Fitting a nanobody to an NYN domain protein

The target, an NYN domain-containing protein from Dehalococcoides mccartyi, poses a problem of mixed chemistry. Its helices present leucines and a tryptophan among charged and polar side chains, so a binder must cover oily surface while accommodating the charges beside it. Every structure here is a model, and every verdict on binding is a prediction drawn from that model rather than a measurement.

Target sequence: MMSGVLSSTRNVYTKVMVFIDAGYLKSSLESYHMGGIIDYSKIIEKLVNGRQLLRTYYYTAKIEKPPTPLWERLQQEQQRLFSSIAHQPYMEVRLGRLQFTKDGEAHQKGVDVLIAIDMLRFAIKHNYDTAILLSGDGDFADIIRMVKDEGRLVEIATFDGSKSFALQSSCDVCTEITKEWLKDCHK

Starting nanobody: DVQLVESGGGLVQPGGSLRLSCAASGRDDFYDVIGWFRQAPGKAREFVVAIVNNVTINDAVSLEGRFTISRDNAKNTVYLQINSLRPEDTAVYYCASGDLLKTPNYNDPRAYDYWGQGTLVTVSS

Co-folded model of the target and the binder:
């Protein structure tokens, strides 16, 4: 595997699936002051890098039991967002749930589990050659190793160097998405 | 780095109108709340209106129909339109940003993590 500015050999028949932690992506772009100006499809295209994109999975949490009229209105807006994403080519939305505490705080539940289960079950079924995970959470390191043990390749895309030891030691390629990297991903 | 910059304040006559702007870089999450507060001299900061995504949060009593919030997501800017200005609307107006997932109390200044420096609105004859 060549890196840096050197050309790399790629197989256009390599089947790629992309797994996106939506919360991580949004938080990271906001920390760069680039919220709202980045075209997510350009990020995906750049990561896939001319290979065969089979599917992009977008993981987030849905409002199922809105506790107030405000949350009911937010649920309606969220449904429009999910419909918009699902109508894009080769995109699928996967949903965990928001749980509300007695104090009214909302906590996302089930998102990381969905990512991990899909990455592994699709690897076992040989549905992809390469998984691209857009996340900075080192807790995925064990799942990444299991996917590699199934004979699949794993690439990680991360914004802030991530928990680099665990992720970098587990993946085949780690791409750091910097402000410079994002210059050609504007809307 | 979240940055909030208010503009549009000034001196207006009673019955006039004013539009305040809040440039809110770095807050583009679905659950980010952008709120407007105001503070008259010697008084506590008072909730005016807020927006989460495209959903307006307003109380009929506090608004009396004179305060309208809107958002331009392409510019990361939130606007506060104030109509039928009254002398009691004289205050420094602040925009603030918080996370609705962490707190349901959008009308409490303590729920907001980031604040602008404020813009002065003076209503006088």
């Amino acid at each position: 595997m060549m890196s840096g500015v050197l050309s790399s050999t790629r197989n256009v028949y390599t089947k790629v699936m992309v797994f996106i932690d939506a919360g991580y992506l949004k938080s990271s772009l906001e920390s760069y002051h680039m919220g709202g100006i980045i075209d997510y499809s350009k990020i995906i295209e750049k990561l896939v890098n001319g290979r065969q994109l089979l599917r992009t999975y977008y993981y987030t949490a849905k409002i199922e039991k809105p506790p107030t009229p405000l949350w009911e209105r937010l649920q309606q807006e969220q449904q429009r967002l999910f419909s918009s994403i699902a109508h894009q080519p080769y995109m699928e939305v996967r949903l965990g749930r928001l749980q509300f505490t007695k104090d009214g705080e909302a906590h996302q539940k089930g998102v990381d589990v969905l990512i991990a289960i899909d990455m592994l079950r699709f690897a076992i079924k040989h549905n992809y050659d390469t998984a691209i995970l857009l996340s900075g959470d080192g807790d995925f390191a064990d799942i990444i190793r299991m996917v590699k043990d199934e004979g699949r390749l794993v690439e990680i895309a991360t914004f802030d160097g991530s928990k680099s030891f665990a992720l970098q030691s587990s993946c085949d390629v780690c791409t750091e998405i910097t402000k410079e990297w994002l210059k050609d991903c504007h809307k | 780095d979240v940055q909030l910059v208010e503009s549009g304040g000034g001196l207006v006559q009673p019955g006039g109108s004013l539009r305040l702007s809040c440039a809110a870089s770095g807050r583009d999450d679905f659950y980010d709340v952008i709120g407007w507060f105001r503070q008259a001299p010697g008084k506590a900061r008072e909730f005016v209106v807020a927006i989460v995504n495209n959903v307006t949060i307003n109380d009929a009593v506090s608004l009396e129909g004179r305060f309208t919030i809107s958002r331009d997501n392409a510019k990361n800017t939130v606007y506060l339109q104030i109509n039928s200005l009254r002398p009691e609307d004289t205050a420094v107006y602040y925009c603030a940003s918080g996370d609705l997932l962490k707190t349901p109390n959008y009308n409490d200044p303590r729920a907001y993590d980031y604040w602008g420096q404020g813009t002065l609105v003076t209503v006088s004859s």

Residues are numbered sequentially along each chain, not by an antibody scheme. Each mutant is made from, and compared with, the working design, meaning the best so far.

1. In CDR1, the binder's F30 lies against target L74, E77 and Q78. Which is predicted to bind more tightly, the F30L mutant or the starting design? The starting design, by far. The mutant has no reliable modelled placement, so its contacts are unknown. Leucine keeps the hydrophobicity but may lack the ring's reach along this helix.

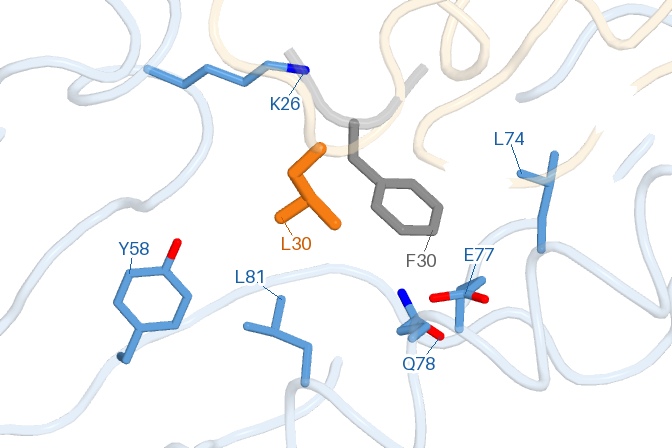
F30L near target L74, E77, Q78 and L81, with the old side chain gray, the new one orange and target residues blue. Each close-up shows one of several predicted models, with close polar atoms joined by dashes; the discussion ignores those that don't recur across predictions.

2. The binder's D32, also in CDR1, sits near target E30, another acid. Is a gain, a loss or no change predicted from D32T? A gain. Threonine makes no lasting target contact, and binder D28 loses its hydrogen bond to the backbone of target G36, so the benefit probably comes from relieving charge repulsion. D32T enters the working design.

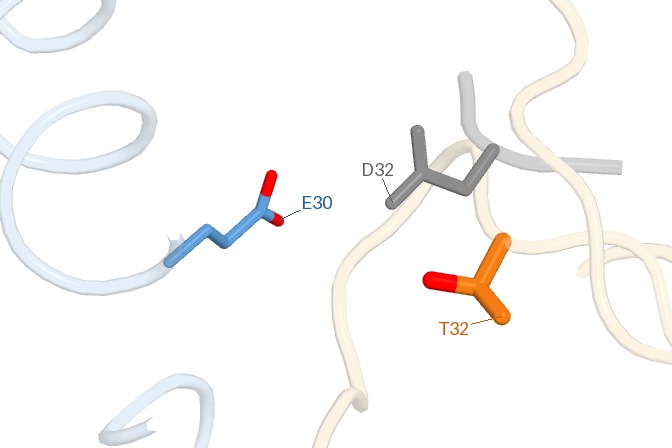
D32T beside target E30.

3. In CDR3, the binder's L100 rests on target W71. Would the L100E mutant be expected to bind less well than the working design? Yes, much less well. The model cannot place it with confidence. A carboxylate pressed against tryptophan would give up water without gaining a countercharge, which may explain the loss.

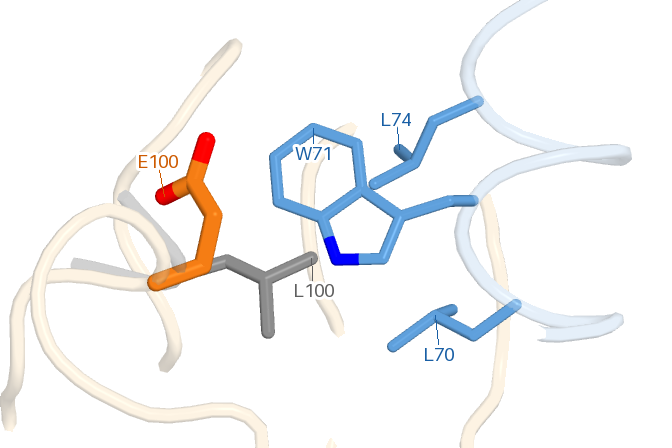
L100E with target L70, W71 and L74.

4. The binder's T56, in CDR2, has no persistent contact with the target. Does the T56I mutant still hold on as well in the model? Yes, about as well. I56 hydrogen-bonds to target R73, but through its backbone, and the more hydrophobic side chain brings no evident benefit. The working design keeps threonine.

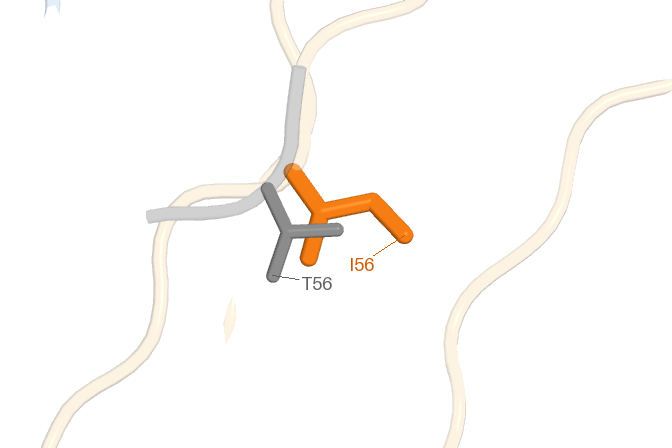
T56I, with no target residue near enough to be drawn.

5. The binder's R27 leans on target E30, while Y31 covers target W71 and L98 and hydrogen-bonds to Q78. In CDR2, V55 meets target L70, R73 and L74. If R27V+Y31I+V55T were made, would predicted binding suffer? Yes, severely. No dependable binding arrangement emerges. The mutant gives up a positive charge near an acid, an aromatic ring and some hydrophobicity beside the leucines, and the blame cannot be divided among them.

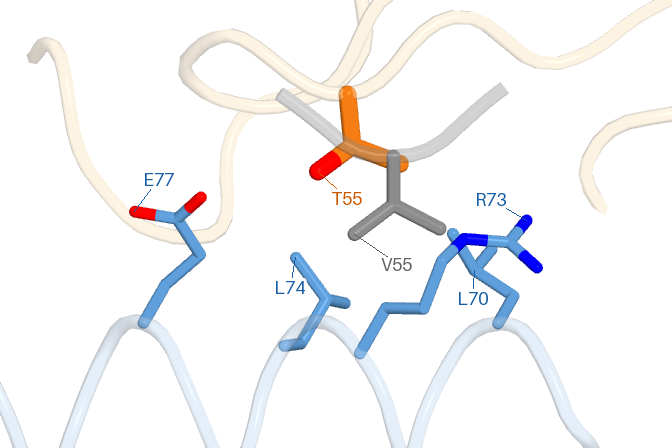
V55T with target L70, R73, L74 and E77.

6. Is Y31N, which changes only the binder tyrosine touching target W71, L98 and Q78, predicted to raise affinity? No, predicted affinity falls sharply. The mutant's position on the target is uncertain. Asparagine can form hydrogen bonds, but is probably too short and polar to stand in for a ring against tryptophan and leucine.

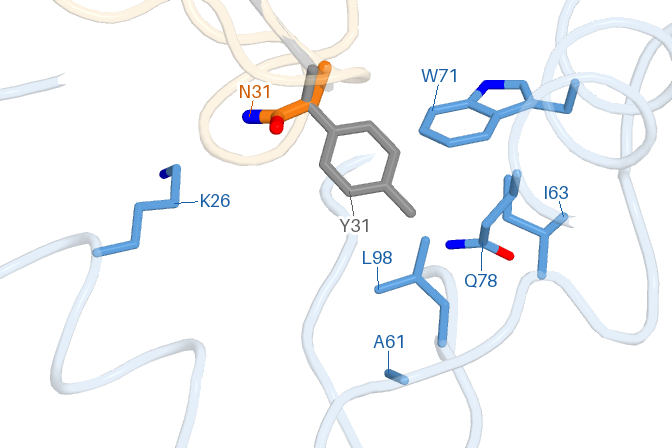
Y31N in superimposed models, with target I63, W71, Q78 and L98.

7. With D32T in place, the binder's F30 touches target L81 as well as L74, E77 and Q78. Which is now predicted to bind more tightly, the F30L mutant or the working design? The working design. L30 keeps E77 and Q78 but misses the leucines, suggesting that the ring is needed to span them. Elsewhere, binder P104 picks up target E105, while binder L101 loses its backbone hydrogen bond with target A106.

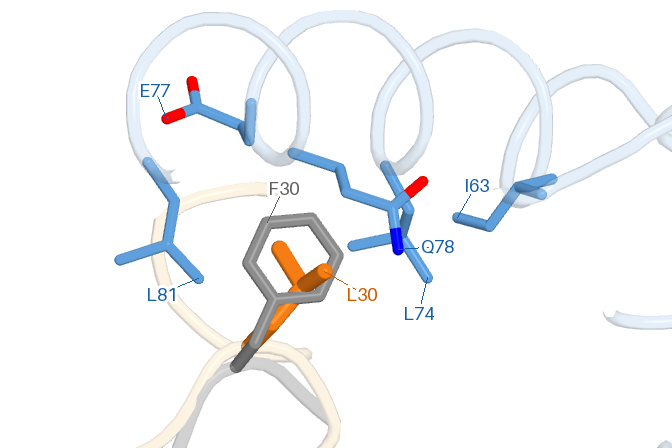
F30L with target L74, E77, Q78 and L81.

8. In CDR2, the binder's N53 only grazes target L74 and E77. Does the model give a gain, a loss or no change for N53M? A large loss. Methionine does settle against L74, but binder D29 loses its salt bridge with target K26, and binder V55 leaves target L70. The longer side chain may nudge the neighbouring loops out of position.

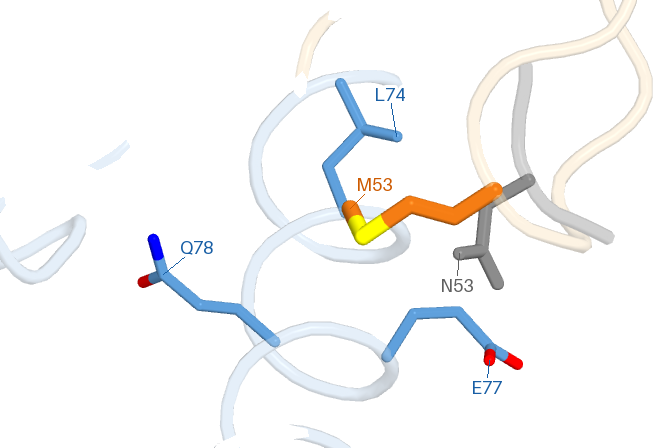
N53M with target L74, E77 and Q78.

9. The binder's D29 pairs with target K26 while lying near E30, N53 brushes target L74 and E77, and L100 contacts target W71. Would D29Y+N53D+L100T be expected to bind less well? Yes, far less well. The binder shifts, and its F30 leaves target L74. Y29 merely skims target S27, and T100 stays on W71. D53 takes over the salt bridge to K26 but sits near target E30 and E77, and binder D28 also approaches E30. Repulsion may contribute, though no replacement is isolated.

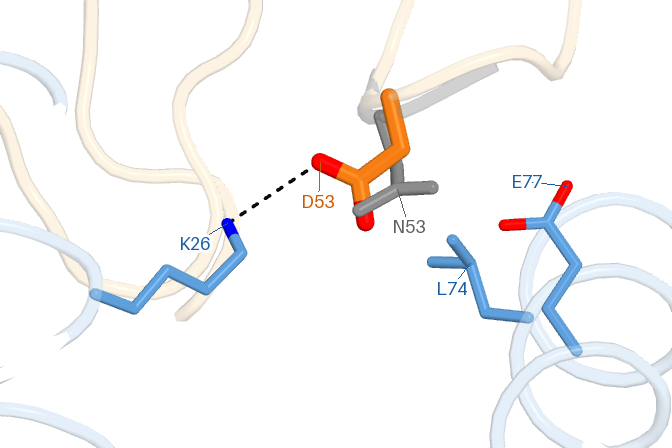
N53D in superimposed models, with target K26, L74 and E77.

10. The binder's N53 is at the edge of target L74 and E77, while its T56 and its CDR3 residue T103 have no stable partners. Does N53A+T56I+T103N still hold onto the target as well in the model? Yes, and even better. A53 remains in light contact, I56 again bonds to target R73 through its backbone, and N103 finds no steady partner. Binder N54 gains a hydrogen bond to target E77, while binder L101 loses its backbone bond with target A106. A smaller residue at 53 might let N54 approach, but that is untested. T56I alone made little difference, and no single replacement can take the credit. All three join D32T in the working design.

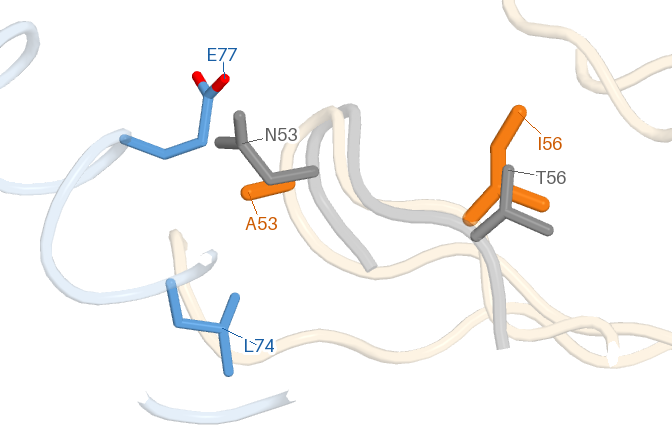
N53A and T56I with target L74 and E77.

11. The binder's F30 still spans target L74, E77, Q78 and L81. If F30I were made, would modelled binding suffer? Yes, it would. I30 retains only Q78, binder V55 slips off target L74, and binder I56 loses its bond to target R73. Like leucine, isoleucine seems unable to cover what the ring covers.

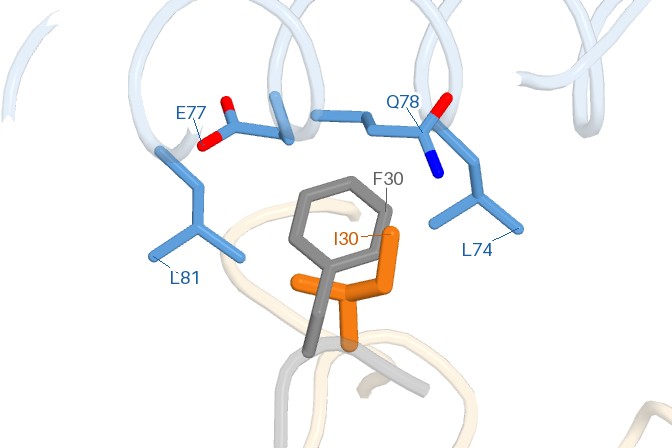
F30I with target L74, E77, Q78 and L81.

12. In this working design, the binder's Y31 again meets target W71 and L98 and hydrogen-bonds to Q78. Is Y31N predicted to raise affinity here? No, the predicted drop is large. N31 makes no sustained contact. Binder F30 trades target L74 and L81 for I63, and binder G26 loses its backbone bond with target G35, although binder A53 gains contact with target E77. The tyrosine may therefore help position the rest of CDR1.

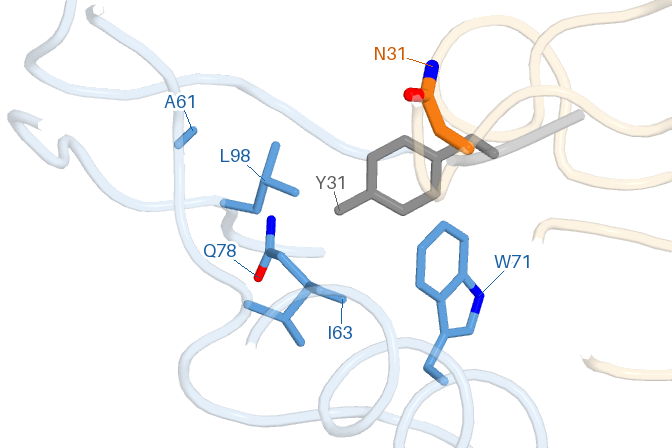
Y31N with target I63, W71, Q78 and L98.

13. The binder's F30 lies along target L74, E77, Q78 and L81, V52 touches target L74, and L101 meets target W71 and L98. Which is predicted to bind more tightly, F30I+V52Y+L101M or the working design? The working design, by a wide margin. The mutant cannot be placed reliably. F30I was unfavorable alone, and tyrosine may crowd L74, but the separate effects of V52Y and L101M are unknown.

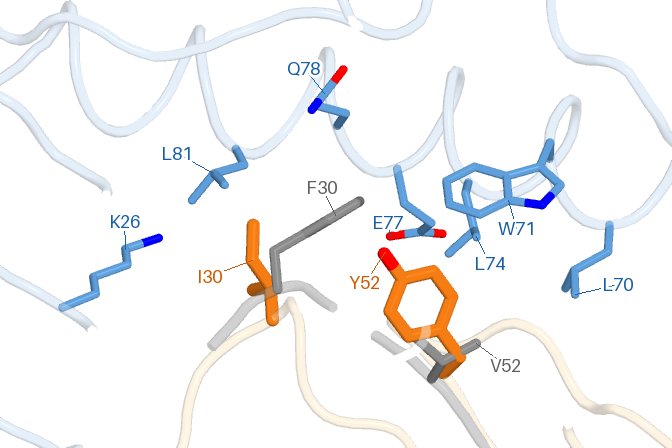
F30I and V52Y in superimposed models, with target W71, L74, E77 and Q78.

14. Y31M puts a flexible, hydrophobic side chain where the binder's tyrosine meets target W71, L98 and Q78. Is a gain, a loss or no change expected? A large loss. The model finds no trustworthy fit. Hydrophobicity alone appears insufficient, although these mutants do not separate the value of the ring from that of its hydroxyl.

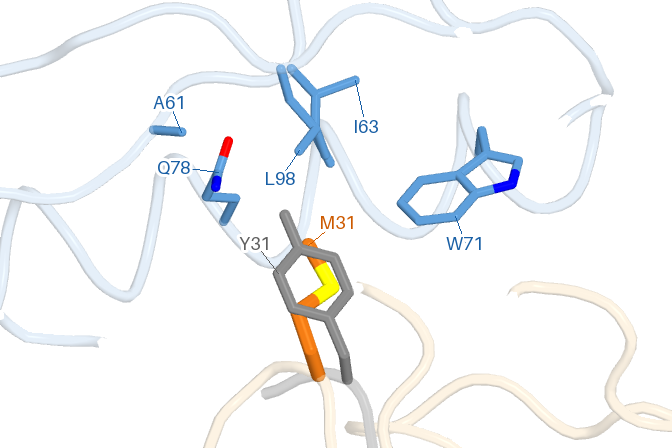
Y31M with target I63, W71, Q78 and L98.

15. The binder's D28 touches target G36, D29 forms a salt bridge with target K26, and D108 in CDR3 has no regular partner. Would D28M+D29S+D108N be expected to bind less well? Yes, less well. M28 lies against target E30, S29 scarcely reaches K26, and N108 stays unengaged. Binder G26 loses its backbone bond with target G35, and binder F30 leaves target L81. The missing salt bridge is a plausible cause, but it is not tested alone.

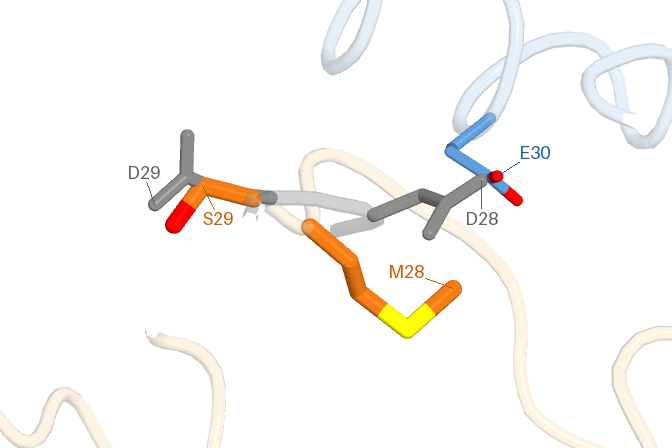
D28M and D29S in superimposed models, with target E30.

The best design overall carries D32T+N53A+T56I+T103N. It is predicted to bind far better than the starting nanobody, with moderate confidence in the modelled interface.

Final nanobody: DVQLVESGGGLVQPGGSLRLSCAASGRDDFYTVIGWFRQAPGKAREFVVAIVANVIINDAVSLEGRFTISRDNAKNTVYLQINSLRPEDTAVYYCASGDLLKNPNYNDPRAYDYWGQGTLVTVSS

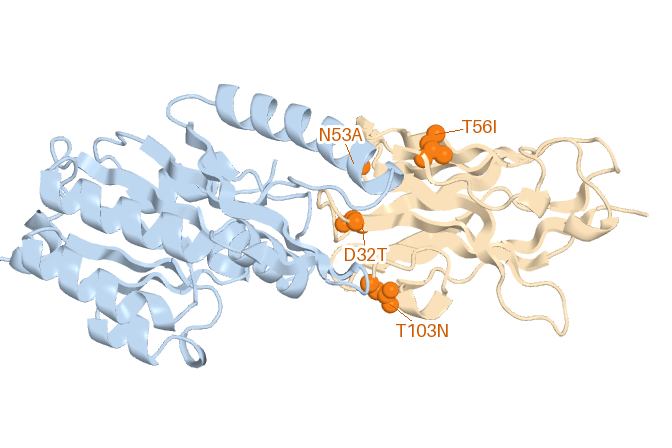
The final complex, with the target pale blue, the binder pale orange and side chains that differ from the start as orange spheres.

The predictions favor aromatic residues at the heart of CDR1: phenylalanine at binder position 30, spanning target L74 to L81, and tyrosine at 31, covering target W71 and L98 and bonding to Q78. Around them, the model places hydrophobic binder residues, with L100 and L101 on target W71, and V52, V55, I57 and Y106 on the patch formed by target L70 and L74. Most of these are not tested individually.

At the polar rim, the predictions favor a neutral residue at binder position 32, near target E30. Less firmly, they favor a small one at 53 and an aspartate at 29 to pair with target K26. They count against smaller, nonaromatic side chains at binder positions 30 and 31, methionine at 53, and an acid at 100 facing the target's tryptophan.